Side-chain substitutions in an antibody Fv against a Methanobacterium EVE domain protein

The target was an EVE domain-containing protein from Methanobacterium. The site spanned several strands, their neighboring loops and a helical stretch near the C-terminus. All structures and effects on binding described here were computed, not measured.

Target sequence: MVNYWLWVAKEDSMNDNDEVGSCQRWDGCDPDTEIGDYVLIYRISPHRDIKYLGEITKDCFLNTSKLPNEEYYCEFKILSNFEDELELKDMKDETELVEWYPLKNKFHKRLFSITEDYWKVLEKLIISKNQSSKDVFLN

Starting Fv: VH: EVKLVESGPELKKPGETVKISCKASGFASRIYFSNWVKQAPGKGLKWMGWIFSVGSKTTYADDFKGRFAFSLETSASTAYLQINNLKNEDTATYFCARDVAEVPDEVYWGQGTTLTVSS VL: DIVMTQAPATLSVTPGDRVSLSCRASQSAESFVYWYQQKSHESPRLLLKYGDEQASGIPSRFSGSGSGSDFTLTINSVEPEDVGMYYCQNQGSSKKTFGGGTKLEIK

In silico complex, binder last:
């Protein structure tokens, strides 16, 4: 079963030139994260948008070198760098996202699980702004 | 299982054009990177670039910008490398290699296509 | 483009030796380096993923280490069948450049 995640990135967590095909490491992912899972990356102020789609390329692993503040690392590959980002205002205007926990709580955590139903809503919104992204989601 | 089969050997003269194919069979993933790699006789592997199945986005290594073109025929699961205005230095074996989203921890390689360019 | 520099260019060894092959990236690749083996007249074979993870079916004598800009492939006890070329490849950027290779040969 493929899981869907939302990662909330500070501006300096992702480079402006992050490219499709690059592999990167993410600190502080959910221990249930598995290879083949999909992730959307929301950027906080000043961007306030969902900018990237990634795929997990390595099972989540514990970084014991950071004891006592144990964190799980995930590795991922960027599959899309949305040219027309899904902005916070677009999400607020979508009635199907009114009860979506991350949006209601102003993306207050760095990590959220996305249910399949909300993933489909986000997918629809992203594709409406980025037609080429349809192939990535219809997999 | 994914298997990559490249087109057969090519013998060409300078100035001509060649189009090498790489046909995939097995897993039917719509999300993949198709890489091309050059190996001149007695030399190492040189990454030429990739074409991404999503939107046919391409990236070329600096040395391969210009005469080299990647394309995909997704309905036939086939990637193509076209080399225009062939030069003697294009004599090499050309490999295709594929990363697929379904198996992000594996890379599949074709058997290589030998190209000889001589006057 | 990221430059991957491999050393030594040639390594002559006796079966049973423990050997190390070096790969240096011109920019940090974090842990995102693949290692390949290529025997004469064959396609490359993936040995290690992400710097240290053995690919499927790879003997345990092959191991990897390193992060950032410096990476090492170690063959714990060389066997005669290990003769060939070894390449590192950058995976940390969209451009997947290879190193120049290290030739492993038996004395």
């Amino acid at each position: 079963m493929v899981n869907y995640w939302l990662w909330v990135a500070k501006e300096d967590s992702m480079n402006d030139n992050d490219e499709v095909g690059s592999c990167q490491r993410w600190d502080g992912c959910d221990p249930d994260t598995e290879i083949g899972d999909y992730v959307l990356i929301y950027r906080i102020s000043p961007h306030r948008d969902i900018k990237y789609l990634g795929e997990i390329t390595k099972d989540c692993f514990l970084n014991t070198s950071k004891l006592p503040n144990e964190e799980y690392y995930c590795e991922f590959k960027i599959l899309s760098n949305f040219e027309d980002e899904l902005e916070l205002k677009d999400m607020k205007d979508e009635t199907e996202l009114v009860e979506w926990y991350p949006l209601k709580n102003k993306f207050h955590k760095r990590l959220f699980s996305i249910t399949e139903d909300y993933w489909k809503v986000l997918e629809k919104l992203i594709i409406s702004k980025n037609q080429s992204s349809k192939d990535v989601f219809l997999n | 299982e994914v298997k990559l089969v490249e087109s057969g050997p090519e013998l060409k003269k300078p100035g001509e054009t060649v189009k090498i194919s790489c046909k995939a069979s097995g897993f039917a993933s719509r999300i993949y990177f198709s890489n091309w790699v050059k190996q001149a006789p007695g030399k190492g592997l040189k990454w030429m670039g990739w074409i991404f199945s999503v939107g046919s986005k391409t990236t070329y290594a600096d040395d391969f910008k210009g005469r080299f073109a990647f394309s995909l025929e997704t309905s036939a699961s086939t990637a193509y490398l076209q080399i225009n205005n062939l030069k003697n230095e294009d004599t090499a074996t050309y490999f295709c290699a594929r990363d697929v989203a379904e198996v992000p921890d594996e890379v599949y390689w074709g058997q290589g296509t030998t190209l000889t360019v001589s006057s | 483009d990221i430059v991957m520099t491999q050393a030594p260019a040639t390594l002559s060894v006796t079966p049973g030796d423990r050997v190390s092959l070096s790969c240096r990236a011109s920019q940090s690749a974090e842990s995102f380096v693949y290692w390949y083996q290529q025997k004469s007249h064959e396609s490359p074979r993936l040995l290690l993923k992400y710097g240290d993870e053995q690919a499927s079916g790879i003997p345990s004598r092959f191991s990897g280490s390193g992060s950032g800009s410096d990476f090492t492939l170690t063959i714990n006890s060389v066997e005669p069948e290990d003769v060939g070329m070894y390449y590192c490849q950058n995976q940390g950027s969209s451009k997947k450049t290879f190193g120049g290779g290290t030739k492993l040969e038996i004395k």

Numbering is sequential along each chain. Antibody residues carry HC (heavy chain) or LC (light chain), and residues without a prefix belong to the target.

In the starting model, HC F33, HC W50, HC F52 and HC K57 gathered around V20, while HC I31 and HC V54 rested on helical V136. LC F32 lay across strand residues C23, Q24, R25 and E75, with LC S31 hydrogen-bonding to the last two. Each variant was built on and compared with the baseline, the best design up to that point.

1. LC G92L and LC K96T, both in CDR-L3, together underperformed the starting design in silico. The leucine packed against N17, which glycine had not reached, and took over a backbone hydrogen bond with C23 from LC Q91. The short threonine, however, lost the lysine's hydrogen bond to the G21 backbone. That loss may have outweighed the gains, though the pair left the cause unsettled.

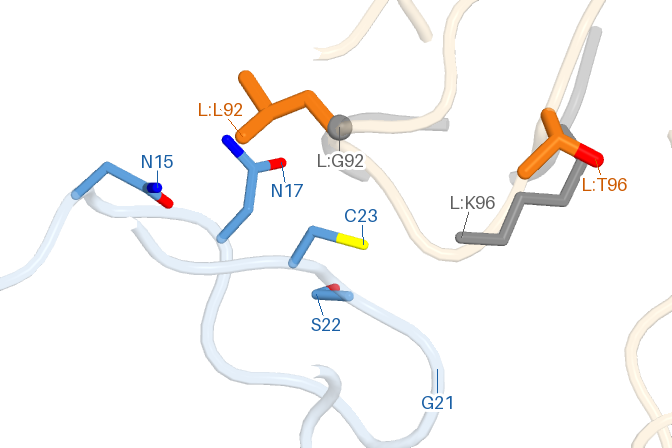
LC G92L and LC K96T near N17, G21 and C23, with old side chains gray, new ones orange and target residues blue. Here and below, any dashes link polar atoms that lie close in one sampled model; the text follows the consensus of the predictions, so the two can differ.

2. LC K96Y alone was predicted to weaken binding greatly. The lysine had bonded to the G21 backbone, whereas the tyrosine variant yielded no reliable complex. Alongside the threonine result, this suggested that the position suited a long, flexible hydrogen-bond donor.

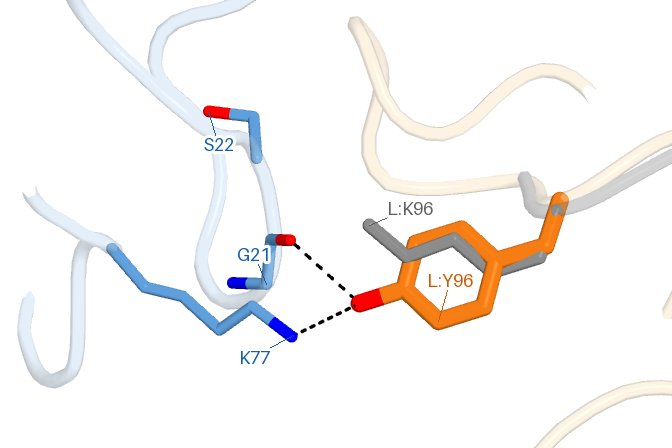
LC K96Y with G21, S22 and K77.

3. HC P104I, in CDR-H3, underperformed in silico. Neither residue touched the target consistently, so contacts did not explain the result. Proline restricts the backbone and may have helped shape the loop.

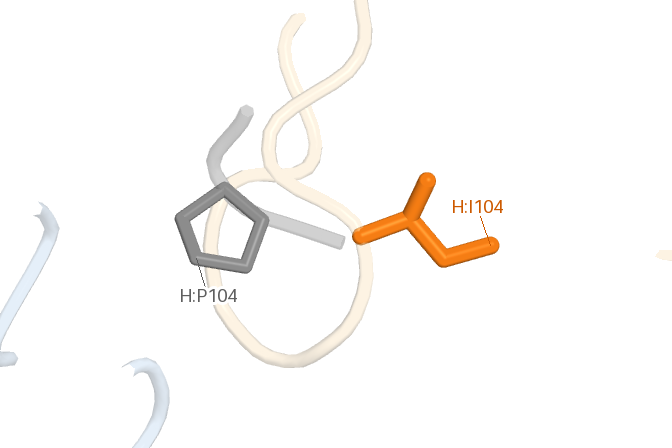
HC P104I, with the old binder overlaid on the new pose and no target residue close enough to draw.

4. HC R30T, in CDR-H1, was predicted to weaken binding. Arginine had only grazed L138 and N139, and threonine made no lasting contact. Reach or positive charge may have been useful near the target's C-terminus.

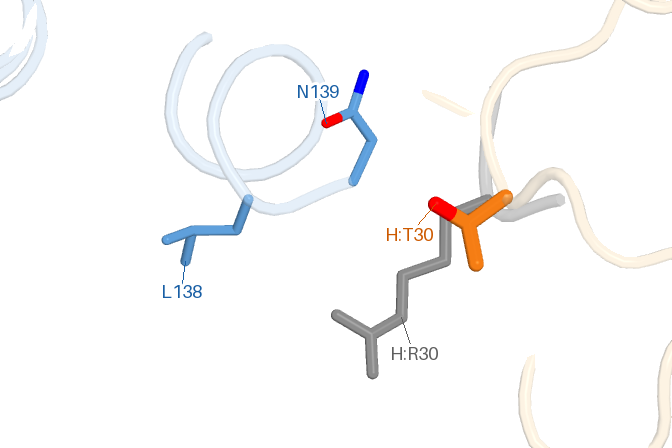
HC R30T with L138 and N139.

5. The CDR-L3 pair LC G92Y and LC S94A outperformed the baseline in silico. Where glycine had skimmed S22 and C23, tyrosine packed on N17 and used its backbone to hydrogen-bond with N17 and C23, the latter in place of LC Q91. Alanine traded the serine's packing on E19 for light contact along E19 to S22. Elsewhere, HC F33 reached K77, and LC Y50 gained contacts with T57 and K58. The ring plausibly filled space that glycine left empty, but neither substitution was tested alone. Both were carried forward.

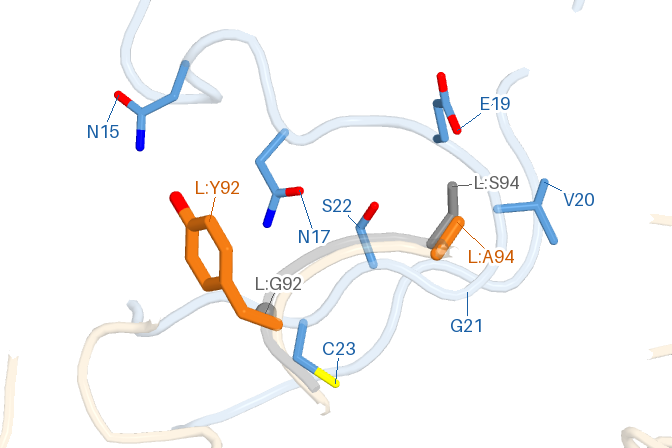
LC G92Y and LC S94A with N17, E19, S22 and C23.

6. With HC F33Y, in CDR-H1, the Fv underperformed by a wide margin in silico. Both rings packed on V20, G21 and K77, so the contacts offered no explanation. One possibility was that the added hydroxyl was buried without a partner, giving up water for nothing in return.

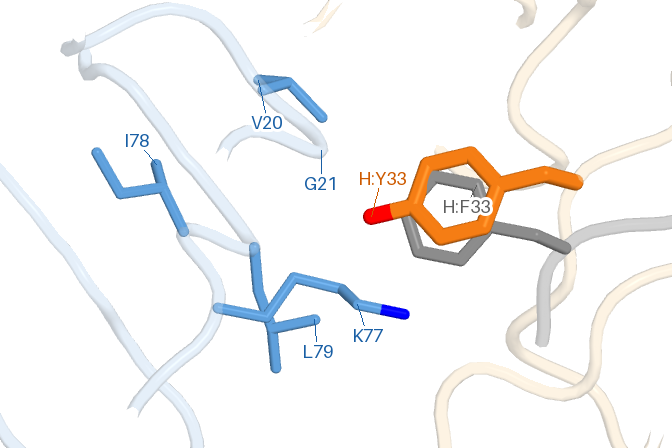
HC F33Y with V20, G21 and K77.

7. Combining HC F33L with LC F32W, in CDR-L1, was predicted to weaken binding severely. The two phenylalanines had covered V20, G21 and K77, and C23 to R25 and E75, respectively. No dependable pose emerged after their replacement. Leucine offers less flat surface and tryptophan needs more room, so either could have spoiled the fit.

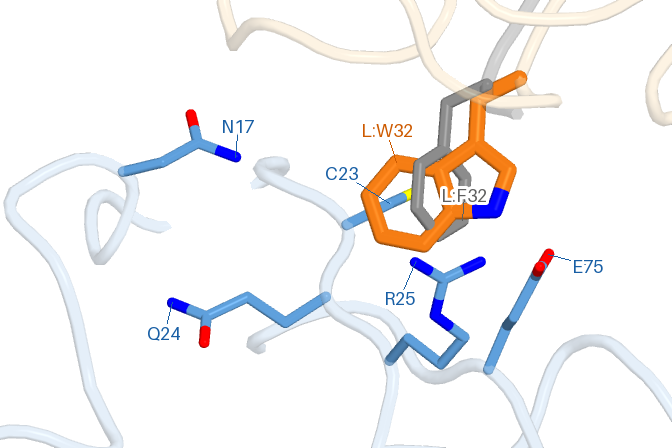
LC F32W with C23, Q24, R25 and E75.

8. HC A101V, in CDR-H3, left predicted binding essentially unchanged. Alanine had brushed Y38 and E55, while valine packed on both and on L79. The extra contact brought no clear benefit in this setting, and alanine stayed.

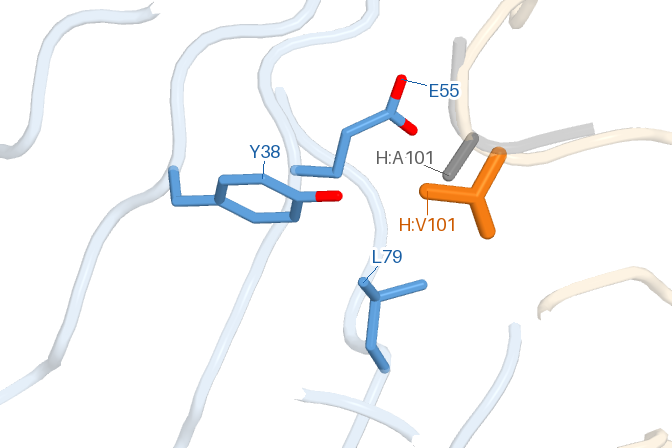
HC A101V with Y38, E55 and L79.

9. HC I31Y, in CDR-H1, paired with LC F32L fell far below the baseline in silico. The isoleucine had packed on L79 and V136, and the phenylalanine on the strands around R25, but the variant could not be placed with confidence. Crowding by tyrosine and loss of the flat LC ring were both plausible causes.

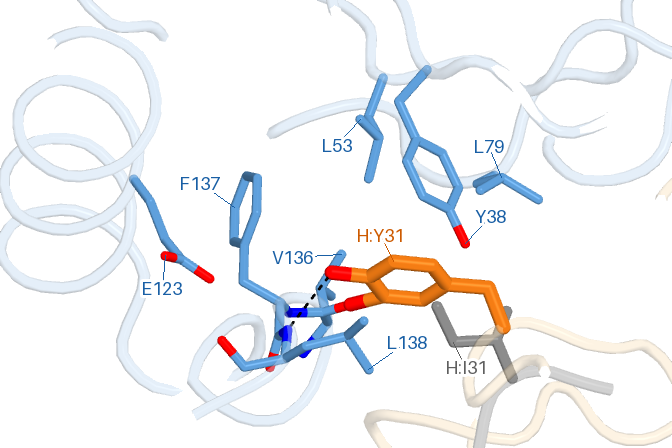
HC I31Y with Y38, L79, V136 and L138.

10. HC R30K with LC A94I was predicted to weaken binding sharply. The lysine's backbone bonded to N139, which arginine had only skirted, and isoleucine packed on E19 and S22, where alanine had made slight contact. HC K57 left V20. These changes hardly accounted for so large a drop, although a bulky hydrophobic group may have suited the polar surface poorly.

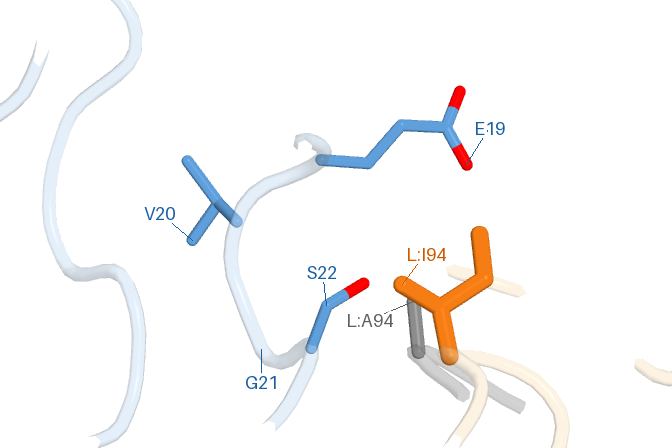
LC A94I with E19, V20, G21 and S22.

11. HC I31V and HC F52Y, the latter in CDR-H2, together were predicted to strengthen binding. The smaller valine kept V136 and exchanged L79 for N139, to which HC S29 now hydrogen-bonded. Tyrosine preserved the phenylalanine's packing on V20 and L79 and added a hydrogen bond to the L79 backbone. Unlike the hydroxyl tried at HC 33, this one had a partner. Although HC K57 lost its contact with V20, the pair became part of the baseline.

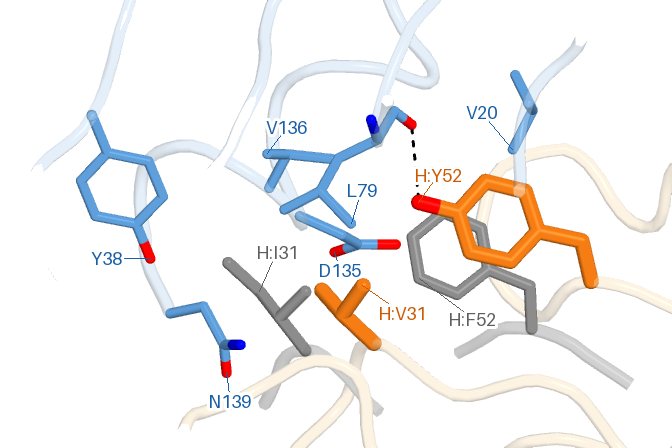
HC I31V and HC F52Y with V20, L79, V136 and N139.

12. HC A101V, applied to this newer baseline, outperformed it in silico. Valine packed on L79, whereas alanine had only grazed L79 and E55. There were apparent costs: HC D105 came near the like-charged E55, and HC R30 lost a hydrogen bond to the L138 backbone. Since the same substitution had been neutral earlier, its value probably depended on the changes at HC 31 and HC 52, both of which had altered contacts with L79. The valine was kept.

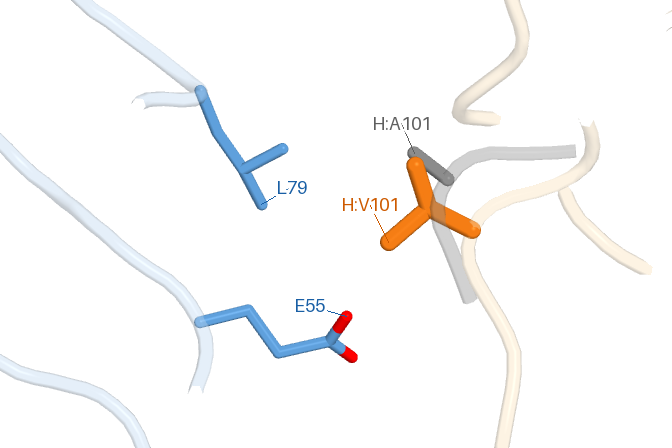
HC A101V with E55 and L79.

13. The reversion HC V31I underperformed in silico. Isoleucine held on to V136 but not N139. HC S29 and HC R30 also lost their hydrogen bonds to N139, and the HC R30 salt bridge with D135 disappeared, while HC V54 and HC G55 gained contacts with D135. This isolated a preference for valine in this background, perhaps because one fewer carbon let CDR-H1 settle against the C-terminus.

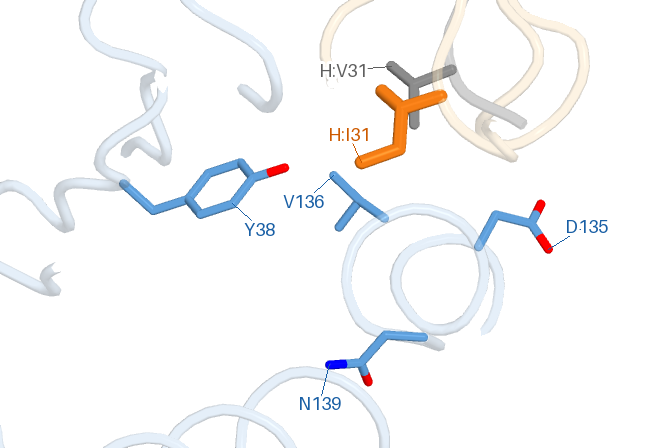
HC V31I with D135, V136 and N139.

14. For HC F33R combined with HC V54I, in CDR-H2, predicted binding was much weaker. Phenylalanine had covered V20 and G21, and valine had rested on V136, but the variant gave no trustworthy pose. Placing a positive charge on a nonpolar patch near K77 seemed the likelier problem, though the isoleucine could not be excluded.

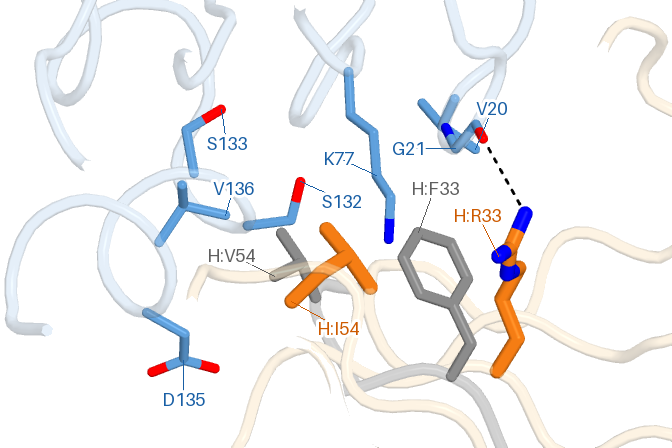
HC F33R and HC V54I with V20, G21, K77 and V136.

15. LC F32Y with LC D52G, in CDR-L2, underperformed heavily in silico. Tyrosine retained C23 and E75 but lost Q24 and R25, and glycine gave up the aspartate's marginal contact with K58. CDR-H3 was affected too: HC V103 left I35, and HC D105 lost its salt bridge with K77 while moving away from E55. Such distant changes suggested a shifted pose, which either substitution might have caused.

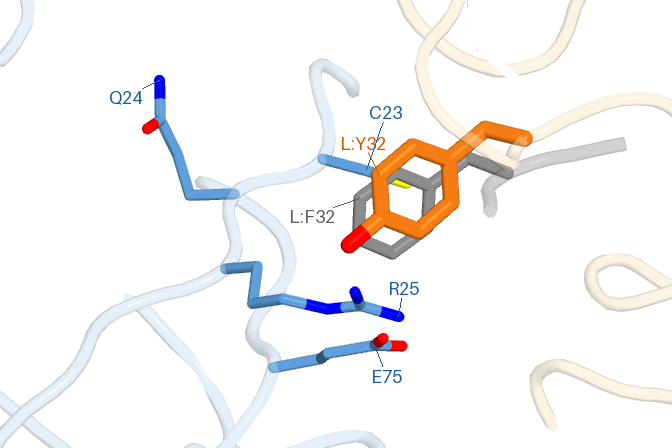
LC F32Y with C23, Q24, R25 and E75.

16. HC S29Y, in CDR-H1, with LC Y92H was predicted to weaken binding. Histidine kept the backbone hydrogen bonds and replaced the tyrosine's packing on N17 with further hydrogen bonds to N17 and C23. At HC 29, tyrosine lost the serine's bond to N139. HC R30 and HC V31 also parted from N139, and HC V103 from I35, though HC R30 gained packing on L138. The new polar contacts apparently did not compensate, and the baseline stood.

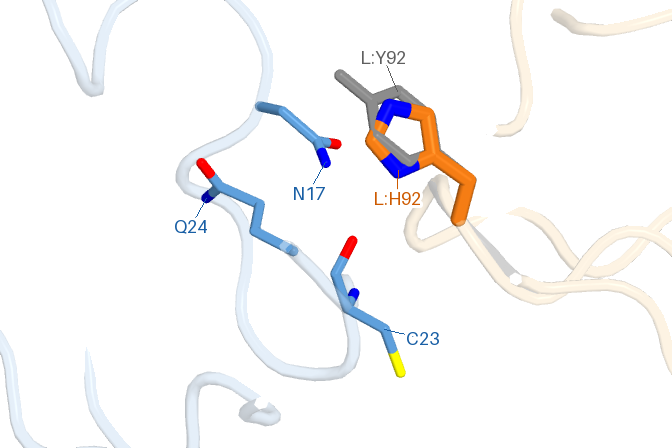
LC Y92H with N17, C23 and Q24.

The best design was variant 12, carrying HC I31V, HC F52Y, HC A101V, LC G92Y and LC S94A. It far outperformed the starting Fv in silico, and its interface was modelled with confidence.

Final Fv: VH: EVKLVESGPELKKPGETVKISCKASGFASRVYFSNWVKQAPGKGLKWMGWIYSVGSKTTYADDFKGRFAFSLETSASTAYLQINNLKNEDTATYFCARDVVEVPDEVYWGQGTTLTVSS VL: DIVMTQAPATLSVTPGDRVSLSCRASQSAESFVYWYQQKSHESPRLLLKYGDEQASGIPSRFSGSGSGSDFTLTINSVEPEDVGMYYCQNQYSAKKTFGGGTKLEIK

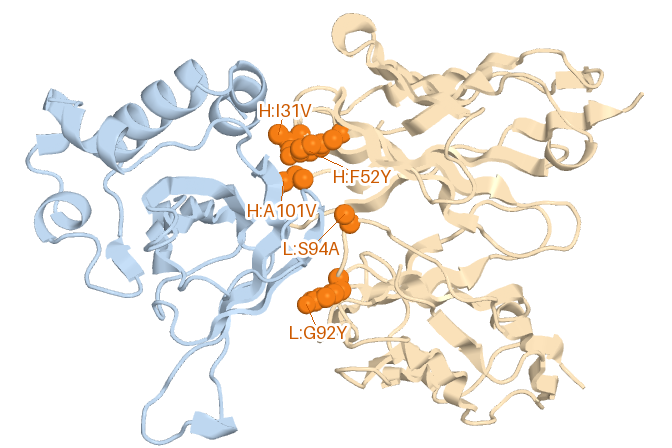
The final complex, with the target pale blue, the Fv pale orange and side chains that differ from the start as orange spheres.

Against this target, the predictions favored phenylalanine at HC 33, over V20 and G21, and at LC 32, across C23 to R25 and E75. Every variant replacing either fared much worse, although only HC F33Y was tested alone. Around L79, they favored valine at HC 101 in the company of a tyrosine at HC 52 that could bond to the backbone. Near D135, V136 and N139, the preferred arrangement was a compact valine at HC 31, beside a small polar serine at HC 29 and arginine at HC 30. In CDR-L3, it was tyrosine at LC 92 against N17, a small residue at LC 94 and lysine at LC 96 reaching the G21 backbone.

The predictions argued against hydroxyls without a partner, extra bulk in CDR-H1 or at LC 94, and removing the proline at HC 104. Added contacts alone did not ensure better predicted binding, and a neutral substitution could become useful once its neighbors had changed.